# Shaping a minibinder interface against XisI

The target was the XisI protein from an unclassified Alkalinema.

Target sequence: MERLEQYRDIITALLAEYAGGEVVQADSEIQTIYDRDRDHYQLVSLGWQGNRRFYSVLMNLDIKNGKVWIQRNETDRLTAQALVERGVRKEDIVLGLQPEYARADTGYSIA

Starting binder sequence: SEEAEKLRKQIIEAFKQGENKQVERIIKLLIQLAKIDPDFLDEAIELAKEVIKEKDYDESKEWRNLLQFILYLKARYQ

Computed backbone of the complex, before any changes:
């Protein structure tokens, strides 16, 4: 499973980089949350805006059957392109946000 | 071409309606159009942004996903 471990390293490094690049207000924070046992990886923004509580999962990546699934992306980043640039094969990326009928036309895997 | 013009008109009409049920129609039309007139994808991006602007965050979710789809099509065909 050398490739699987490589993908885990790529995902965690990418999310850590994204976390460092986010603008953080005084009453907010960015968290990276990694579950390497079940292959769930998240970038989360949370905090206070005055008296209003906010909590948002900005990005959720999974590894499922050896492929990286982009399940949520509330950033302006094209995460699939970033994954390819770091060594994830295009056939191992699924745009999980997109309906199945649209996935093939982006050049990534359907599932 | 005449085919591209026809697809453009249908896509613009669907964006103007701005109803979530139009998202699937827009995707299918954009898949066809991107292959023959990919330059329209720049306009499609702006049309999607206009729909997103008119909606609450929760209501705009499908349209924000559509915007990302259009950006990936643009990266592929341009």
């Amino acid at each position: 499973m050398e490739r699987l471990e490589q993908y885990r390293d790529i995902i965690t490094a990418l999310l850590a980089e994204y976390a460092g690049g986010e603008v953080v207000q005084a009453d907010s924070e960015i968290q990276t949350i990694y579950d390497r046992d079940r292959d769930h990886y998240q970038l989360v923004s949370l905090g206070w805006q005055g008296n209003r509580r906010f909590y948002s999962v900005l990005m959720n990546l999974d590894i499922k059957n050896g492929k990286v699934w982009i399940q949520r992306n509330e950033t302006d980043r094209l995460t699939a392109q970033a994954l390819v640039e770091r060594g994830v094969r295009k056939e191992d990326i699924v745009l999980g946000l997109q309906p199945e009928y649209a996935r093939a036309d982006t050049g990534y895997s359907i599932a | 071409s005449e085919e591209a013009e026809k697809l453009r008109k249908q896509i613009i009409e669907a964006f103007k309606q701005g109803e979530n049920k139009q998202v699937e129609r827009i995707i299918k039309l954009l898949i066809q159009l991107a292959k023959i007139d990919p330059d329209f994808l720049d306009e499609a991006i702006e049309l999607a942004k206009e729909v997103i602007k008119e909606k609450d965050y929760d209501e705009s979710k499908e349209w924000r996903n559509l915007l990302q789809f259009i950006l990936y099509l643009k990266a592929r065909y341009q």

All structures and shifts in binding described here were computed, not measured.

## Helix 4 and the margins of the interface

The first variant combined Q68N and F69Y on binder helix 4, where Q68 hydrogen-bonded to the backbone of target N73 and F69 lay against target Q98, A102 and T106. Grafting the pair onto the starting design, the first template, greatly loosened its predicted grip. No reliable bound arrangement emerged. The shorter amide may have fallen short of its partner, or the added hydroxyl may have crowded the site.

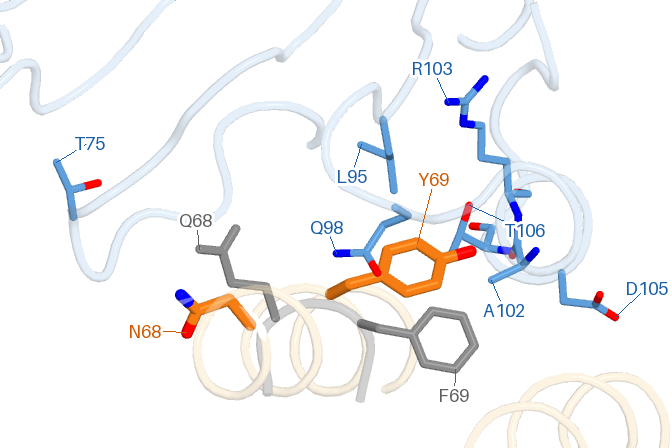
Q68N and F69Y laid onto the starting pose, with old side chains gray, new ones orange, and target residues including Q98, A102 and T106 blue. Here and below, any dashes link polar atoms that lie close in one sampled model; the discussion ignores those that don't recur across predictions.

E24I and A75L replaced a helix 2 glutamate resting on target Y101 and a helix 4 alanine grazing target Q81. The bottom line was far poorer predicted binding. The binder found no convincing placement, perhaps because it lost an acidic side chain or because leucine needed more room than alanine.

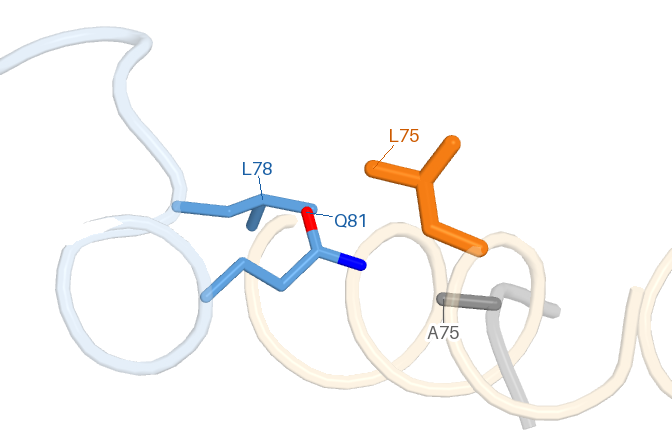
A75L laid onto the earlier pose, beside target L78 and Q81.

K61S and Y77F both fell on helix 4, where K61 sat near target R72 and Y77 just brushed target D105. Swapping them in made a stronger predicted binder, which became the template. S61 had no persistent target contact, and F77 still only brushed D105. Relief of repulsion between two positive charges was a plausible reason, though neither change was tested alone.

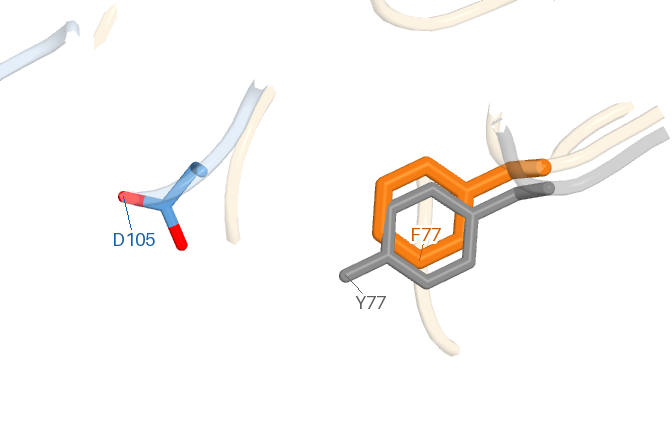
Y77F beside target D105.

N65T altered a helix 4 residue whose backbone hydrogen-bonded to target Q98. In the predictions, this mutant looked like a step backward. The bond survived, so the contacts did not explain the loss, although threonine branches close to the backbone and often fits helices awkwardly.

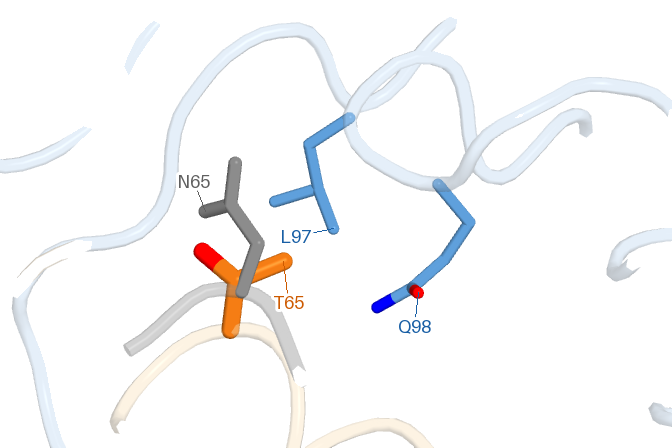
N65T beside target L97 and Q98.

N65S revisited that position beside target Q98, while F69W enlarged the ring lying on target A102 and T106. When both went into the binder, computed affinity fell sharply. The complex could not be placed with confidence. Tryptophan may have been too bulky, but serine could have shared the blame.

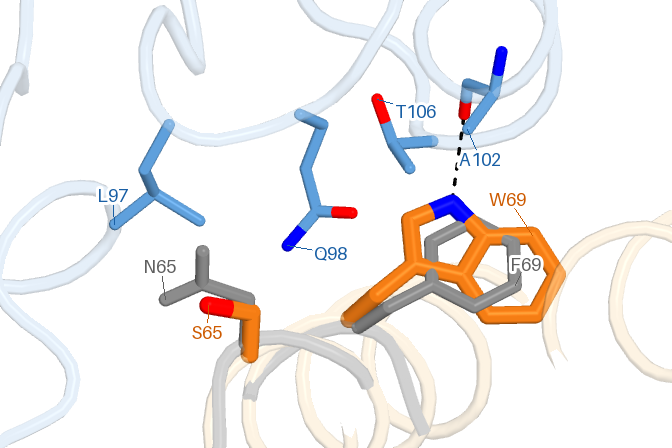
F69W and N65S with target L97, Q98, A102 and T106.

## Around target Y101 and L78

E24Q removed the charge from the helix 2 side chain resting on target Y101. Grafting it onto the template loosened the modelled grip. Q24 still lay against Y101, leaving no lost contact to blame. Since the two side chains are similar in shape, the negative charge itself may have mattered.

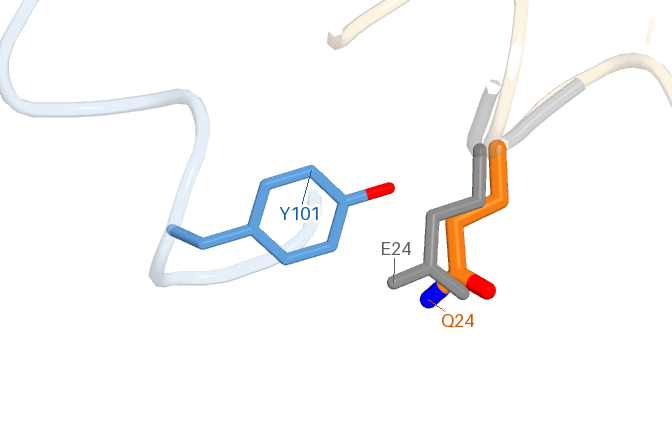
E24Q beside target Y101.

I27L and Q68Y changed a helix 2 contact with target Y101 and a helix 4 hydrogen bond to target N73. The bottom line on this pair was much poorer computed binding. No dependable pose remained to inspect. A rigid ring may have been a poor substitute for slender glutamine, although the effect of leucine was not separated out.

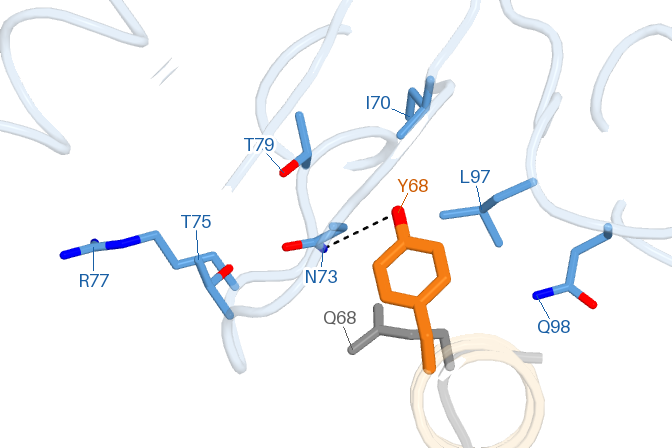
Q68Y among target residues including N73, T75, R77 and L97.

L71F put an aromatic ring where a helix 4 leucine touched target L78. Swapping it in left a weaker predicted binder. F71 still touched L78 and gained no other partner, suggesting that extra hydrophobic bulk had little to offer there.

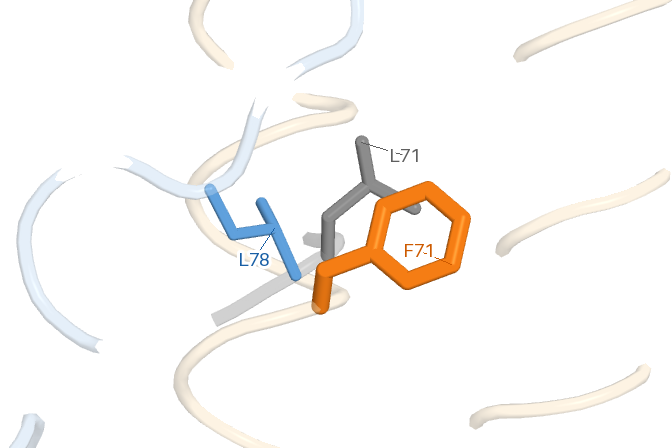
L71F beside target L78.

K28L replaced a helix 2 lysine that lay along target Y101. As modelled, the mutant looked like a setback. Leucine kept the contact, so the cause was unclear. Lysine may have suited the spot by offering a carbon chain to the ring and a charged tip to water.

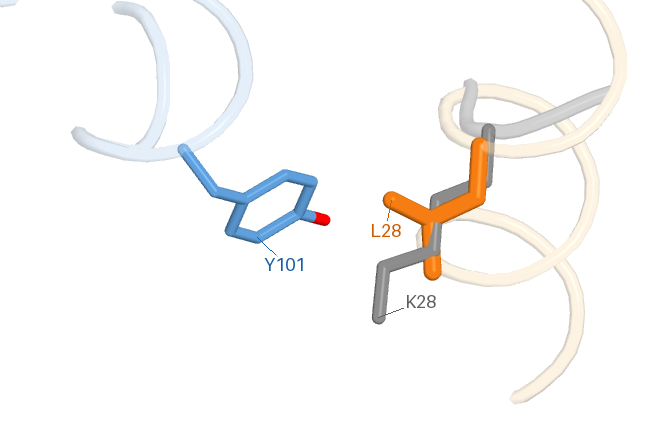
K28L beside target Y101.

## The surface around target T106

E24D shortened the binder's acid on target Y101, and R76Q replaced a helix 4 arginine that touched target D105 and hydrogen-bonded to its backbone. When both went in, predicted affinity held about level, and the template was kept. D24 added hydrogen bonds to Y101, Q76 bonded to the backbone of target T106 instead, and binder I27 reached target P99. The new contacts apparently were worth about as much as the old.

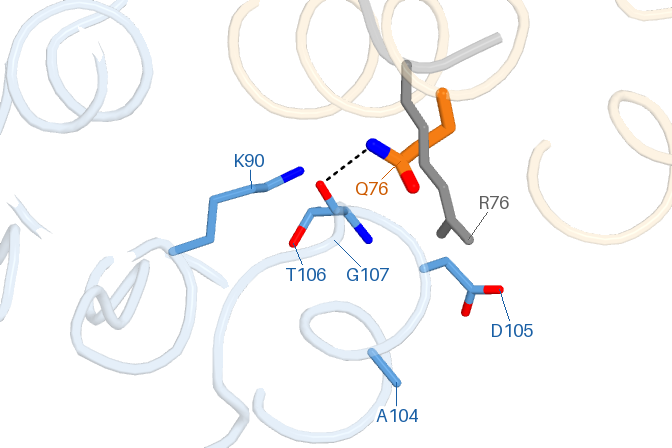
R76Q near target residues including D105, T106 and G107.

F69R put a charge in place of the binder's ring on target A102 and T106. Grafting it onto the template severely weakened the predicted grip. R69 turned to target L97 and Q98, and the whole binder shifted. Binder D56 gained a salt bridge to target R52, but E24 and I27 on helix 2 left target Y101, and I31 left target D105. New polar contacts seemingly could not replace a hydrophobic anchor.

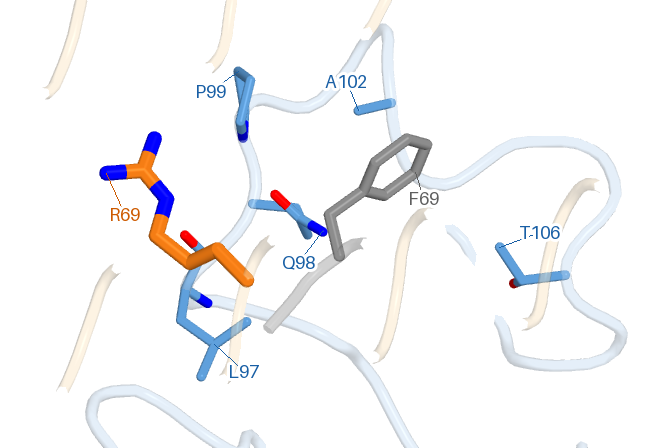
F69R with target L97, Q98, P99, A102 and T106.

Y72L trimmed a helix 4 tyrosine that nestled among target L78, A80, L95, T106 and Y108 and hydrogen-bonded to the backbone of target T79 and A80. The bottom line was poorer predicted binding. Leucine retained L95, T106 and Y108 but lost the rest, and binder L71 also came away from target L78. The site probably rewarded both the reach of the ring and its hydroxyl.

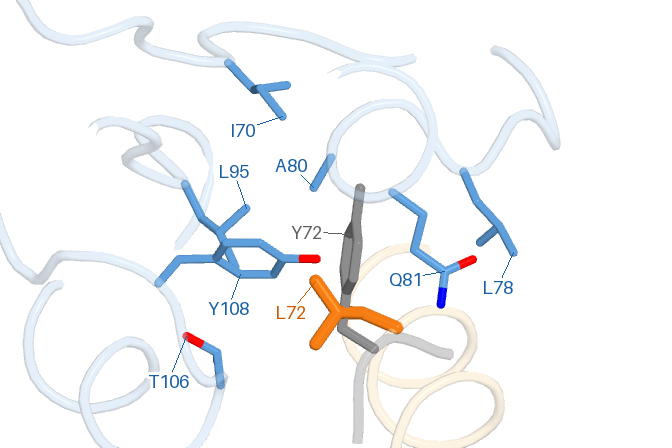
Y72L among target residues including L78, A80, L95, T106 and Y108.

L71E and R76N changed the helix 4 residues touching target L78 and D105, respectively. Swapping them in produced a far stronger predicted binder, and both were carried forward. E71 still leaned on L78, while N76 kept the bond to the D105 backbone and lay against target T106. Binder I31 moved from target D105 to Y101 and A102. A compact asparagine may have made the same bond with less loss of flexibility, and glutamate may have suited a partly exposed position, but the credit belonged to the pair.

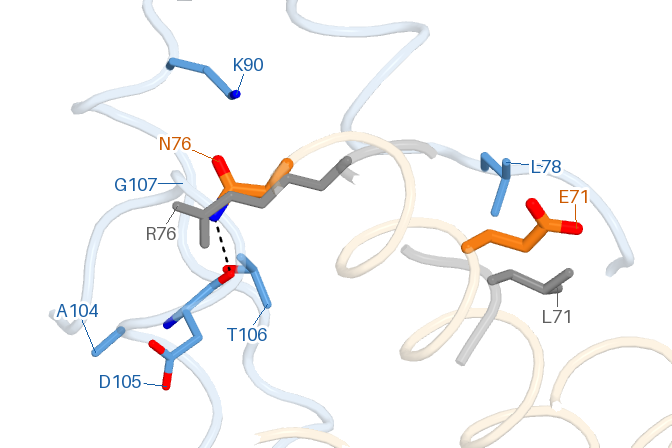
R76N and L71E with target residues including L78, K90, D105 and T106.

## The target's E74 loop and the Q98 to A102 stretch

R64Y replaced the helix 4 arginine that formed a salt bridge with target E74. This mutant looked like a step down in predicted binding. Y64 found no lasting partner, and binder Y57 and S61 lost hydrogen bonds they had made to E74 in the template. Binder E59 settled against target E74 and T75, which apparently did not make up for the missing charge pair.

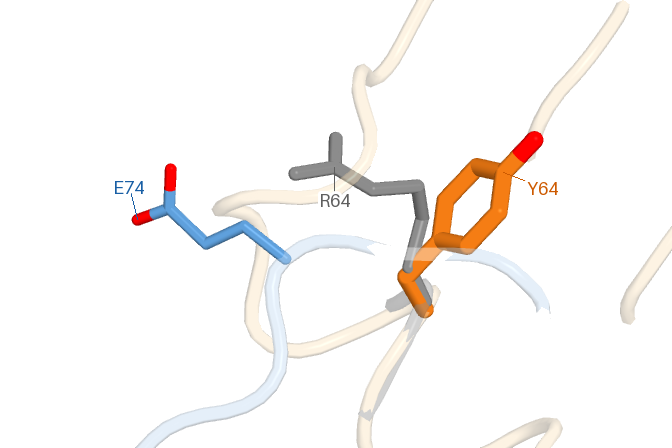
R64Y beside target E74.

I27R placed a long, charged side chain where a helix 2 isoleucine touched target Y101. When it went into the binder, computed affinity rose, and this variant became the template. R27 stretched across target P99, Y101 and A102 and hydrogen-bonded to target Q98, while binder E24 gained a hydrogen bond to Y101. Arginine probably suited this mixed surface because its stem could cover nonpolar groups while its tip reached a polar one.

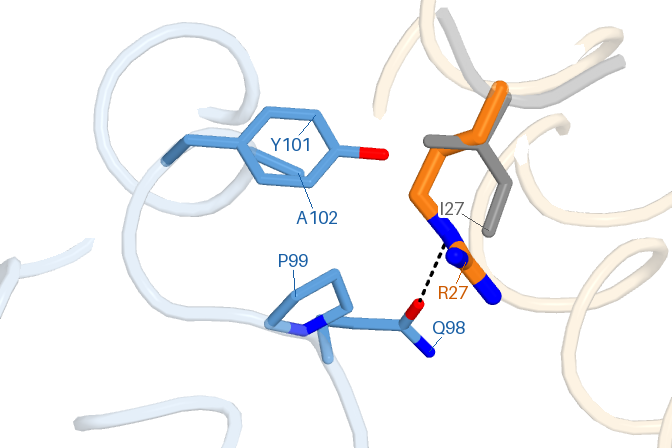
I27R with target Q98, P99, Y101 and A102.

Y57F removed the hydroxyl of a helix 4 tyrosine hydrogen-bonded to target E74, and F69L shrank the side chain on target Q98, A102 and T106. Grafting them onto the template left its predicted grip essentially unchanged, and neither was kept. F57 rested against E74, which binder S61 now hydrogen-bonded, and L69 retained Q98 and A102. Position 69 thus seemed to need a fitting hydrophobic group more than an aromatic one.

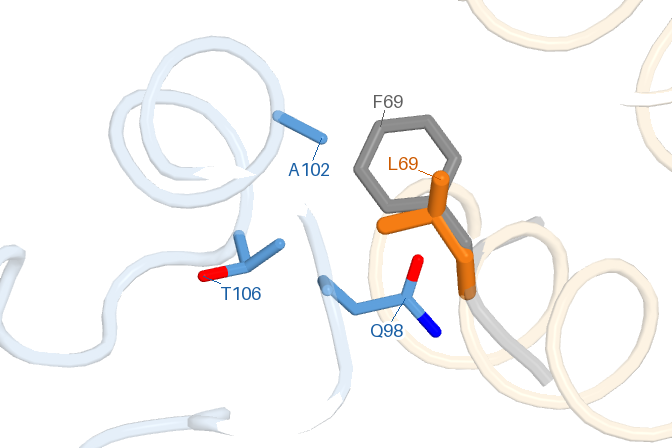
F69L with target Q98, A102 and T106.

E24D and Y57F were then paired, at binder residues that hydrogen-bonded to target Y101 and E74, respectively. The bottom line was largely unaffected predicted binding, so the template stood. D24 stayed bonded to Y101, F57 only skimmed E74, and binder R27 lost its bond to target Q98. Binder S61 again picked up E74, perhaps compensating for the missing hydroxyl.

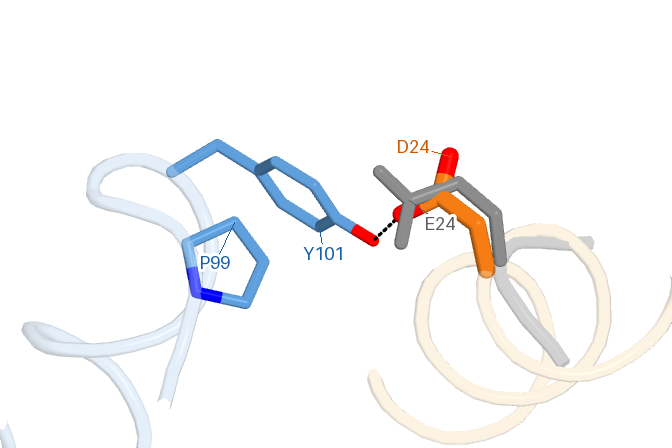
E24D beside target P99 and Y101.

R64T and Q68N shortened two helix 4 side chains. R64 had paired with target E74, while Q68 had touched target L78 and hydrogen-bonded to target N73 and the backbone of T75 and R77. Swapping both in left a much weaker predicted binder. T64 scarcely reached N73 and T75, N68 kept only the T75 bond, and binder Y57 lost its hold on E74. The shorter residues probably could not span the gap to this loop.

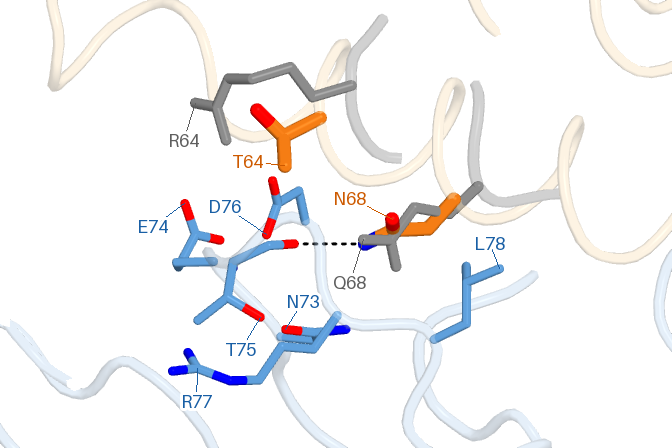
Q68N and R64T along target residues N73 to L78.

K28I and Y57R changed the binder's lysine on target Y101 and its tyrosine bonded to target E74. In the predictions, this mutant looked like a wash, and it was not adopted. I28 still touched Y101, although binder E24 lost its hydrogen bond there. R57 kept the bond to the E74 backbone and formed a salt bridge with its side chain. Given the K28L result, a gain at 57 may have offset a cost at 28, or both changes may have been neutral.

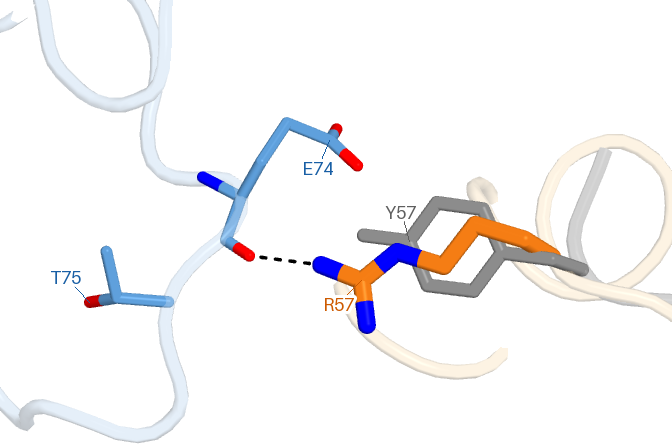
Y57R beside target E74 and T75.

## The whole interface

The best design carried I27R, K61S, L71E, R76N and Y77F. It had a confidently modelled interface and was predicted to bind far better than the start.

Final binder sequence: SEEAEKLRKQIIEAFKQGENKQVERIRKLLIQLAKIDPDFLDEAIELAKEVIKEKDYDESSEWRNLLQFIEYLKANFQ

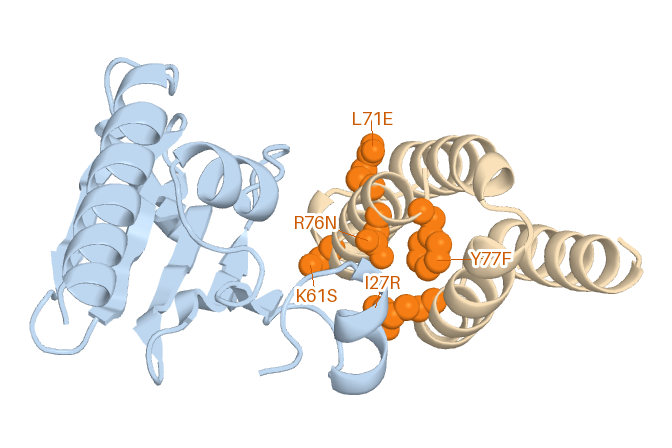
The final complex, with the target pale blue, the binder pale orange, and side chains that differ from the start shown as orange spheres.

The predictions favored a binder anchored through helix 4. Position 72 did better with tyrosine, which combined broad packing with hydrogen bonds to the target backbone. Position 69 called for a moderately sized hydrophobic group: phenylalanine served, and leucine was tolerated alongside Y57F. Long polar side chains, R64 and Q68, held the target's N73 to L78 stretch, while binder N65 lay beside target L97 and Q98. Binder position 57 was more forgiving, accepting phenylalanine or arginine in paired changes.

On helix 2, the predictions favored surrounding target Y101 with an acid at 24, arginine at 27 and lysine at 28, with I31 alongside. Elsewhere on the binder they favored two pairs whose members were never tested singly: S61 with F77, which removed a positive charge near target R72, and E71 with N76, which brought the largest predicted gain.

The changes to avoid in the binder were arginine at 69, leucine at 72 or 28, phenylalanine at 71, threonine at 65, and loss of the charge at 24 or 64. Every variant that replaced Q68 or enlarged F69 also fared much worse in the predictions, though each carried a second change.